# Editing a nanobody against a PAS domain-containing protein from Euzebyales

Target sequence: MRSPRRGVGPRPLSLHERKMMSGASRPDGGGTAVVIVDRRWKVTHVSPRFTELLGWPPELVSGRSLADLAHPDDQGGFQAALHELDLLGFASLDCRVCHHTGGWWRLAGTMTGHQQLMTLLCEVQPQD

Starting nanobody, numbered sequentially along the chain: QVQLVESGGGLVQAGGSLRLACIASGRTLSISAMAWFRQAPGKEREFVAAINRLTGSTYYGESVKGRFTISRDNAKNTVYLQMNRLKPEDTAVYFCAAGDSFSGDVTSPSEYDFWGQGTQVTVSS

Folding the sequences together gives this model.
Amino acid sequence: MRSPRRGVGPRPLSLHERKMMSGASRPDGGGTAVVIVDRRWKVTHVSPRFTELLGWPPELVSGRSLADLAHPDDQGGFQAALHELDLLGFASLDCRVCHHTGGWWRLAGTMTGHQQLMTLLCEVQPQD
Amino acid sequence: QVQLVESGGGLVQAGGSLRLACIASGRTLSISAMAWFRQAPGKEREFVAAINRLTGSTYYGESVKGRFTISRDNAKNTVYLQMNRLKPEDTAVYFCAAGDSFSGDVTSPSEYDFWGQGTQVTVSS
């Protein structure tokens, strides 16, 4: 229900909204995260929301392949995304990733970049 | 720079059970995949089971599916192979293997950079 605040700037009016999004308590469905990876999917950076939502401290995922956190049935999407990025300059990724304490969470978003680094802007949310 | 030590092998009668352990030491933080392979005399090395150390996802060879269970204890850097309903054809040297990625063909020995010395399992009829 609180989603509609997107049309308002994040100023003092969004103080209440910022407090809700800062995660003093866990968000109901998830949130937006940023992941930066190289061409072998090795994580170079995760935003604070990635850690907050998925429980992985940055030091435990840095240098690891994002695909190694993913559900085995979703592995084909990683190769497809690289191909799509090379052809179009952007790609989609929609996969299940493991929370640090267990369980699958959906990670769905768009990738941009080329050459050495790719930036994934994604929604992360629990999956039953 | 990763060392793997298997234990738990031995002689067991057909129908019995045995539990193997593989303890990893060294620079284990980079290891995502751990697996068991086996090799009987005169035969090629056969994939038995693999586990993704990060997600817990498992993969089994057809000849052991339903009888063997691979599991992990990340706090102890240990992977186990619980072998139930053992048959004489399970007789082999069992090797623990580790690799830095769980992508690719996890059933292929070439996906694993580190190997243990092996532990003998003998199943008598």

All structures and effects described here are computed predictions, and none has been confirmed by experiment.

## The CDR1 and CDR2 loops

The first candidate carries Ser30Gly, Asn52Gly and Thr55Asn. In the starting binder, Ser30 grazes target Arg64, Asn52 hydrogen-bonds to the backbone of target Asp68, and Thr55 rests against target Leu69, Cys98 and Trp104. After these edits, the binder is predicted to bind more loosely. No reliable binding geometry emerges, but losing the Asn52 amide and the Thr55 methyl group could each contribute. The starting design remains the parent, the best so far and the basis for further edits.

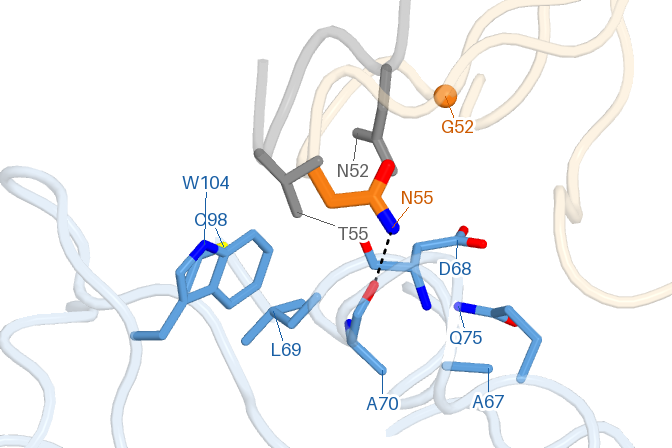
Thr55Asn and Asn52Gly near target Asp68, Leu69 and Trp104, with old side chains gray, new ones orange and target residues blue. Dashes in these pictures mark polar contacts in a single prediction; the discussion ignores those that don't recur across predictions.

The next candidate combines Leu29Lys, Asn52Lys and Leu54Asn. Binder Leu29 hydrogen-bonds through its backbone to target Arg64, Asn52 holds the target Asp68 backbone, and Leu54 lies against target Arg64, Asp68 and Leu69. Predicted affinity is reduced. The complex is too uncertain to read, although added positive charge near Arg64 and lost hydrophobic surface at position 54 are plausible costs.

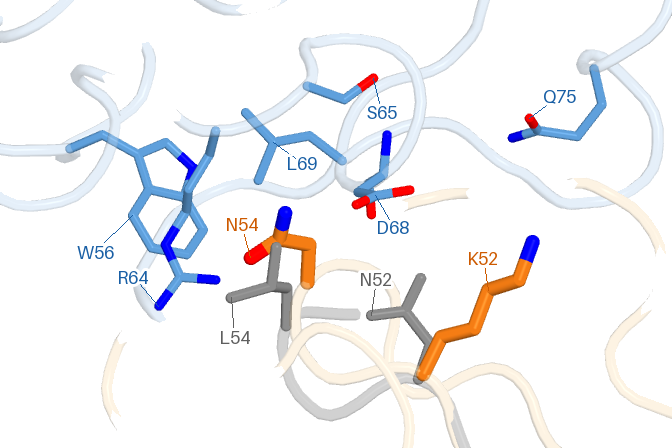
Leu54Asn and Asn52Lys laid onto the parent's pose, beside target Arg64, Asp68 and Leu69.

Ser32Ala removes a hydroxyl that hydrogen-bonds to target Arg64 and Asp68, while Leu54Arg replaces the leucine lying against the same pair. Modelled binding is weaker, with no dependable pose. Alanine cannot make those side-chain bonds, and the new arginine may be repelled by Arg64.

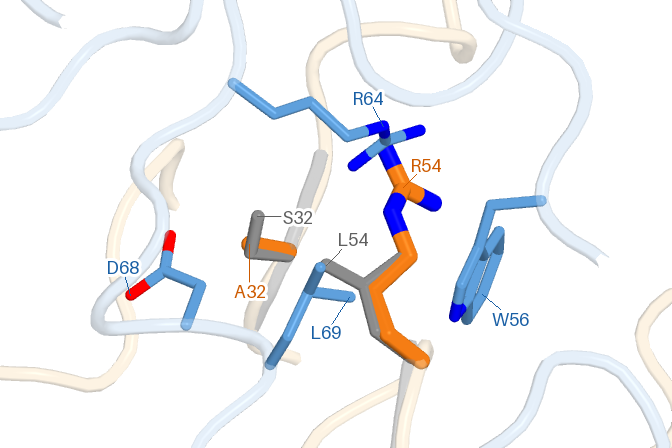
Leu54Arg and Ser32Ala laid onto the parent's pose, near target Arg64 and Asp68.

Leu29Trp and Leu54Lys alter two leucines that both reach target Arg64, one by its backbone and one by packing. The pair is predicted to reduce affinity. Its placement is unresolved, so the bulk of tryptophan and the charge of lysine remain only possible causes.

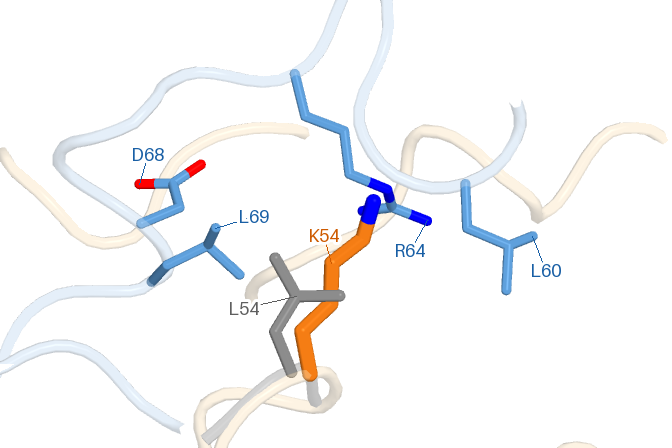
Leu54Lys laid onto the parent's pose, with target Leu60, Arg64, Asp68 and Leu69.

Leu54Gln and Thr55Asn change the CDR2 residues that flank target Leu69, and Phe102Met changes a CDR3 residue whose backbone bonds to target Asp68. These edits are expected to weaken binding. No convincing complex forms, perhaps because two polar amides cover the nonpolar surface around Leu69 poorly.

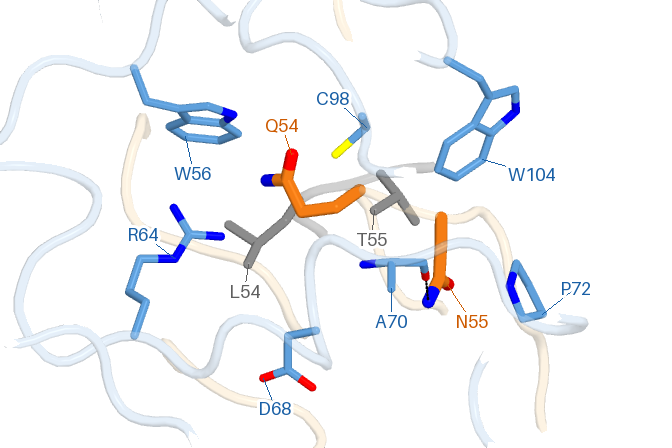
Leu54Gln and Thr55Asn beside target Trp56, Arg64, Cys98 and Trp104.

## CDR3 and the neighbouring loops

Ile31Val shortens a binder residue that only brushes target Arg64, and Phe102Tyr adds a hydroxyl to the residue whose backbone binds target Asp68. The binder is predicted to bind about as before, and the parent is kept. Both contacts persist, and binder Ser101 gains a hydrogen bond to Asp68. These conservative edits are probably tolerated because neither side chain does much at the interface.

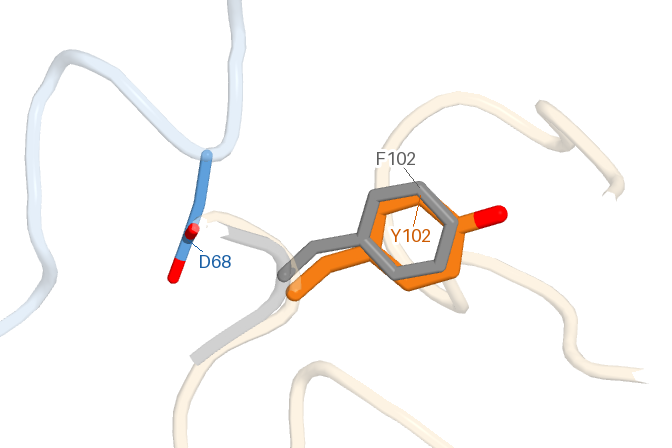
Phe102Tyr beside target Asp68.

Leu29Ile, Arg53Asp and Thr55Ile follow. Binder Leu29 supplies the backbone bond to target Arg64, Arg53 has no lasting contact, and Thr55 touches target Leu69, Cys98 and Trp104. Computed affinity is reduced, and the binder cannot be placed with confidence. The cause is unclear, but making position 55 more hydrophobic is not enough to improve this combination.

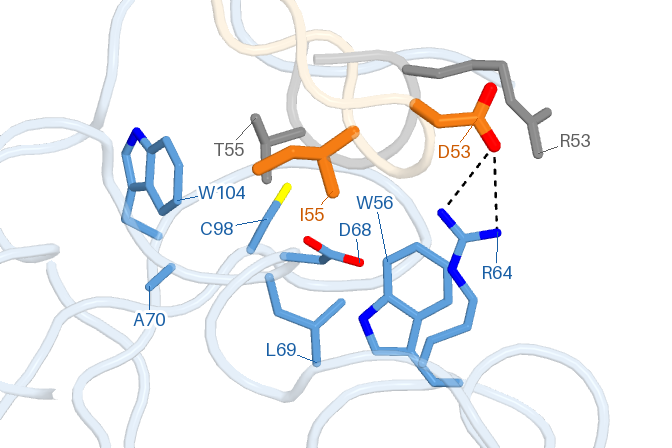
Thr55Ile and Arg53Asp with target Asp68, Leu69, Cys98 and Trp104.

Phe102Leu and Ser103Tyr change adjacent CDR3 residues. Phe102 makes its backbone bond to target Asp68, whereas Ser103 scarcely reaches target Asp68 and Gln75. Predicted binding is stronger, and this candidate becomes the parent. Leu102 keeps the backbone bond. Tyr103 settles against target Arg40, Trp41, Ala67 and Gln79, hydrogen-bonds to Trp41 and Gln79, and adds its own backbone bond to Asp68. Binder Asp100 also gains a salt bridge with target Lys42, and Ser101 a hydrogen bond to Asp68. An aromatic ring with a polar tip seems to suit this mixed surface, although the two edits are not tested separately.

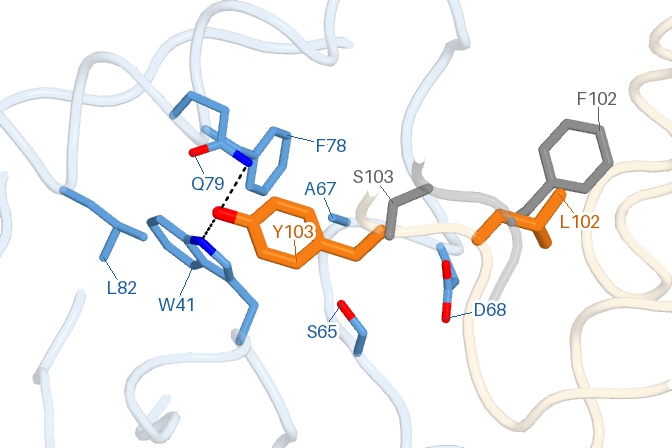
Ser103Tyr and Phe102Leu with target Trp41, Ala67, Asp68, Phe78 and Gln79.

## CDR2 positions 54 and 57

Leu54Tyr and Ser57Val enlarge two binder residues. In the new parent, Leu54 contacts target Trp56, Arg64, Asp68 and Leu69, and Ser57 sits against target Pro72. The variant is predicted to reduce affinity greatly. With no trustworthy pose to inspect, crowding at either site is only an inference.

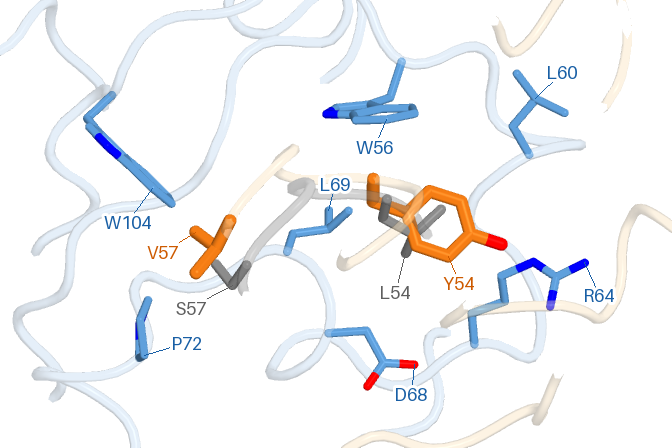
Leu54Tyr and Ser57Val near target Trp56, Arg64, Leu69 and Pro72.

Ser57Lys replaces the serine against target Pro72, and Glu111Trp replaces a CDR3 residue with no persistent contact. Together they are expected to weaken binding sharply, and the complex is poorly defined. A long, charged lysine may fit badly beside the proline, though the tryptophan could also disturb CDR3.

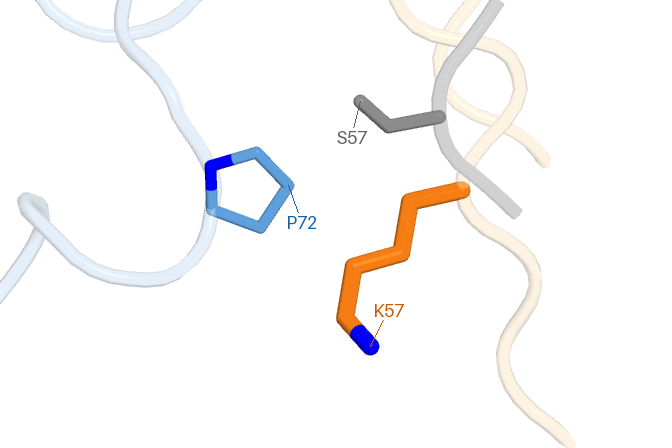
Ser57Lys next to target Pro72.

Leu54Ile reshapes the side chain lying between target Trp56, Arg64, Asp68 and Leu69, Ser57Gly removes the one against target Pro72, and Leu102Phe restores the original residue at the backbone bond to Asp68. The binder is predicted to bind more tightly, and all three edits are carried forward. Ile54 and Phe102 keep their predecessors' contacts, while Gly57 now only skims Pro72. Binder Glu111 gains a salt bridge with target Arg40, and Thr55 loses touch with target Cys98. Isoleucine preserves the aliphatic surface and glycine may let the loop settle, but no single edit can take the credit.

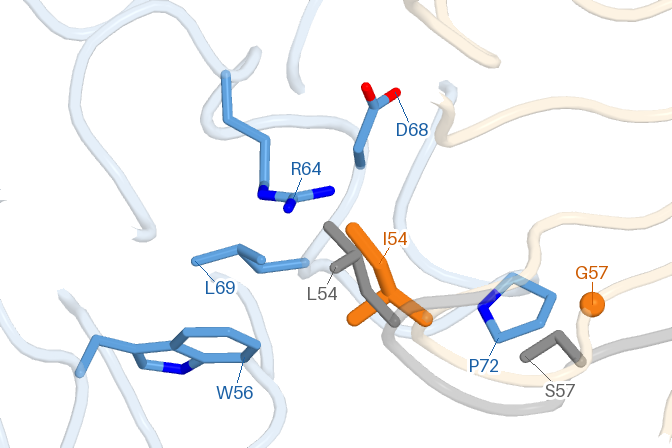
Leu54Ile and Ser57Gly with target Trp56, Arg64, Asp68, Leu69 and Pro72.

## CDR2 and CDR3 around target Asp68

Ile54Tyr changes the residue against target Trp56, Arg64, Asp68 and Leu69, and Ser101Thr adds a methyl group to a serine that hydrogen-bonds to Asp68. Predicted affinity is much reduced, with no settled geometry. Tyrosine at position 54 has now appeared in two poor candidates, which suggests that the site cannot easily hold a ring.

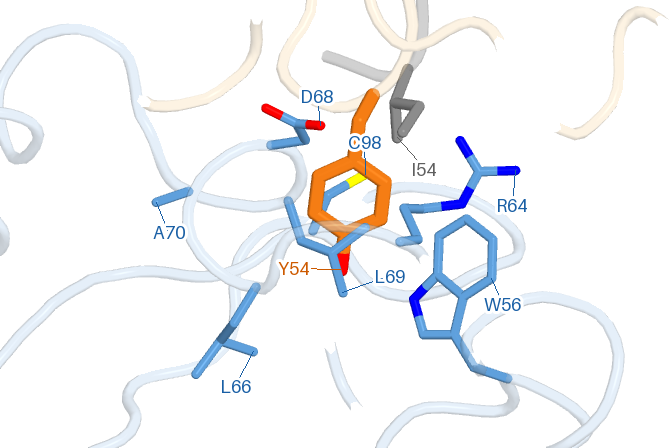
Ile54Tyr laid onto the parent's pose, among target Trp56, Arg64, Asp68 and Leu69.

Ile54Lys places a charge at that same packing site, and Asp100Gln neutralizes the binder's salt-bridge partner for target Lys42. Modelled binding is far weaker. The pose is uncertain, but the edits remove an ion pair and could put a positive charge beside target Arg64, both probably unfavorable.

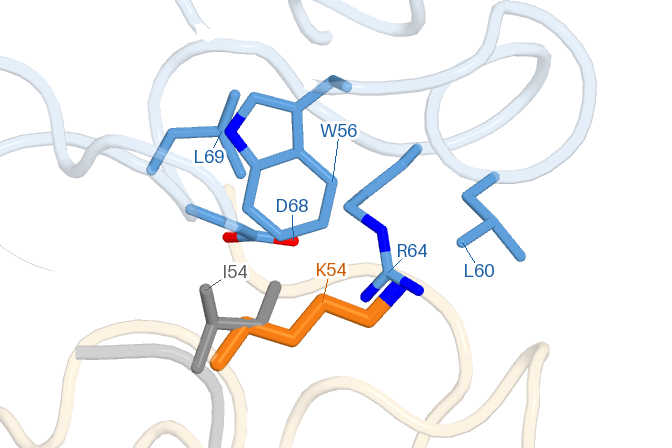
Ile54Lys laid onto the parent's pose, near target Trp56, Arg64 and Asp68.

Gly57Asn adds a side chain where the binder skims target Pro72. Tyr103Ser removes the ring that lies against target Arg40, Trp41, Ala67 and Gln79, from a residue whose backbone also bonds to Arg40 and Asp68. The variant is predicted to be strongly affinity-reducing and yields no credible complex. This fits an anchoring role for Tyr103, although the asparagine may share the blame.

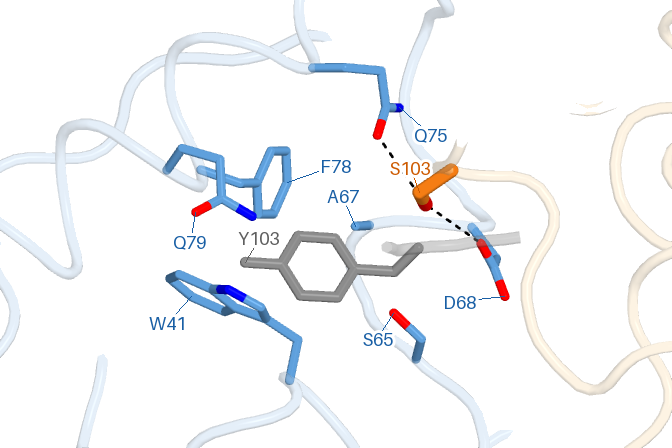
Tyr103Ser with target Trp41, Ala67, Phe78 and Gln79.

Ile54Thr, Gly57Thr and Phe102Tyr alter, respectively, the packing around target Trp56 and Leu69, the light contact with target Pro72, and a residue backbone-bonded to target Asp68. They are expected to weaken binding considerably, and no firm pose appears. Since Phe102Tyr was tolerated earlier, suspicion falls on the threonines, one offering less nonpolar surface at 54 and the other adding bulk at 57.

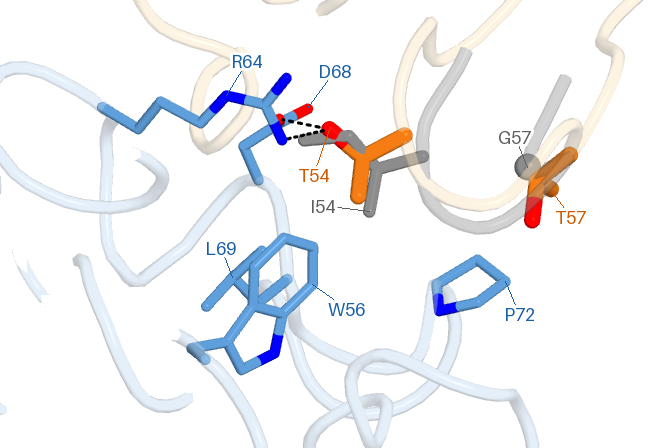
Ile54Thr and Gly57Thr beside target Trp56, Arg64, Leu69 and Pro72.

## CDR1 and CDR3 at target Arg64 and Asp68

Leu29Gln and Phe102Ile change two residues that bind through their backbones, to target Arg64 and Asp68 respectively. The binder is expected to bind more tightly, and this candidate becomes the parent. Both backbone bonds survive, and Ile102 now also presses against target Asp68 and Gln75. Binder Thr55 regains target Cys98, while Ile54 loses Asp68 and Leu69, and Tyr103 loses its backbone bond to Asp68. The branched isoleucine may fit this surface more closely than the ring did. The contacts do not show what Gln29 contributes.

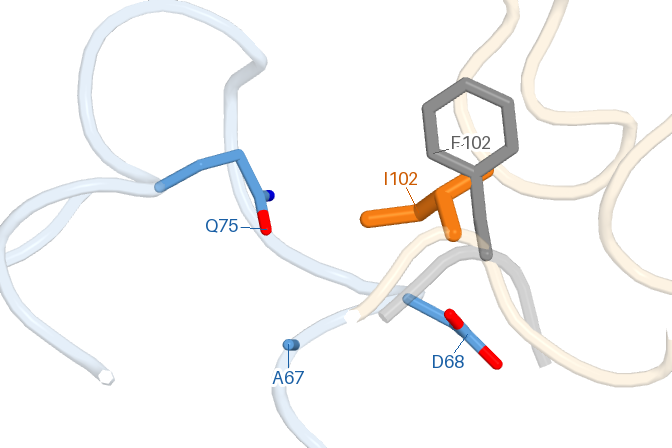
Phe102Ile with target Ala67, Asp68 and Gln75.

Ser30Arg, Ser32Thr and Asp100Tyr come next. Binder Ser30 has no stable contact, Ser32 hydrogen-bonds to target Arg64 and Asp68 while also resting against Asp68, and Asp100 pairs with target Lys42. Computed affinity is greatly reduced, so the parent stands. Arg30 bonds to the backbone of target Glu59 and Ser62 but brings its charge close to Arg64. Thr32 keeps the bond to Arg64 and loses the one to Asp68, and Tyr100 finds no steady partner. Binder Ser101 and Ile102 also lose side-chain contacts with Asp68, and Thr55 loses Cys98. Repulsion, the missing salt bridge and the thinner network around Asp68 probably outweigh the gains, which include renewed contacts by Ile54 and Tyr103.

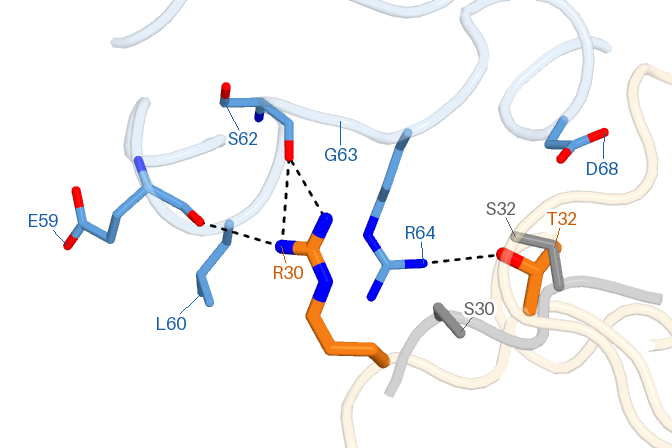
Ser32Thr and Ser30Arg with target Glu59, Ser62, Arg64 and Asp68.

## The resulting design

The best design overall differs from the start by Leu29Gln, Leu54Ile, Ser57Gly, Phe102Ile and Ser103Tyr. It is predicted to bind far better than the starting nanobody, although its modelled interface is only moderately confident.

Its sequence is: QVQLVESGGGLVQAGGSLRLACIASGRTQSISAMAWFRQAPGKEREFVAAINRITGGTYYGESVKGRFTISRDNAKNTVYLQMNRLKPEDTAVYFCAAGDSIYGDVTSPSEYDFWGQGTQVTVSS

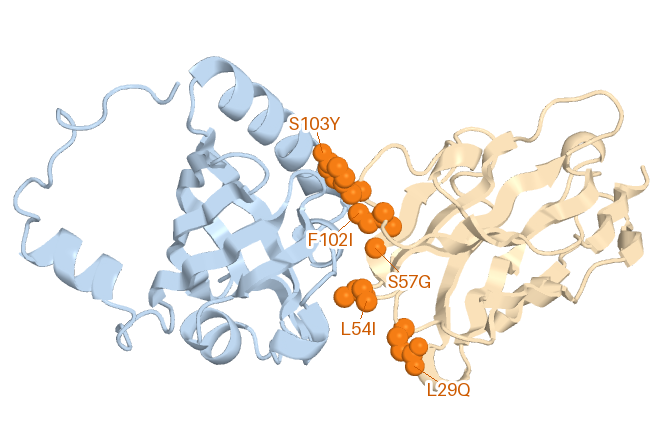
The whole final complex, with the target pale blue, the binder pale orange and side chains that differ from the start as orange spheres.

## What the target wants from a binder

The predictions favor a polar network centred on target Asp68, built from binder Ser32, Asn52, Ser101 and the backbone of residue 102, with Ser32 and the backbone of residue 29 also holding target Arg64. Position 102 accepts several large side chains, and isoleucine adds packing. In CDR3 they further favor tyrosine at 103, against target Arg40, Trp41, Ala67, Phe78 and Gln79, and an acidic residue at 100 opposite target Lys42.

In CDR2 they favor leucine or isoleucine at 54 beside target Trp56 and Arg64, threonine at 55 against target Leu69, Cys98 and Trp104, and glycine or serine at 57 near target Pro72, which binder Tyr59 also contacts. They disfavor polar, charged or aromatic side chains at 54, anything larger than serine at 57, positive charge near Arg64, and loss of the bonds to Asp68 or Lys42. Because every candidate combines edits, these preferences are inferred from patterns across candidates.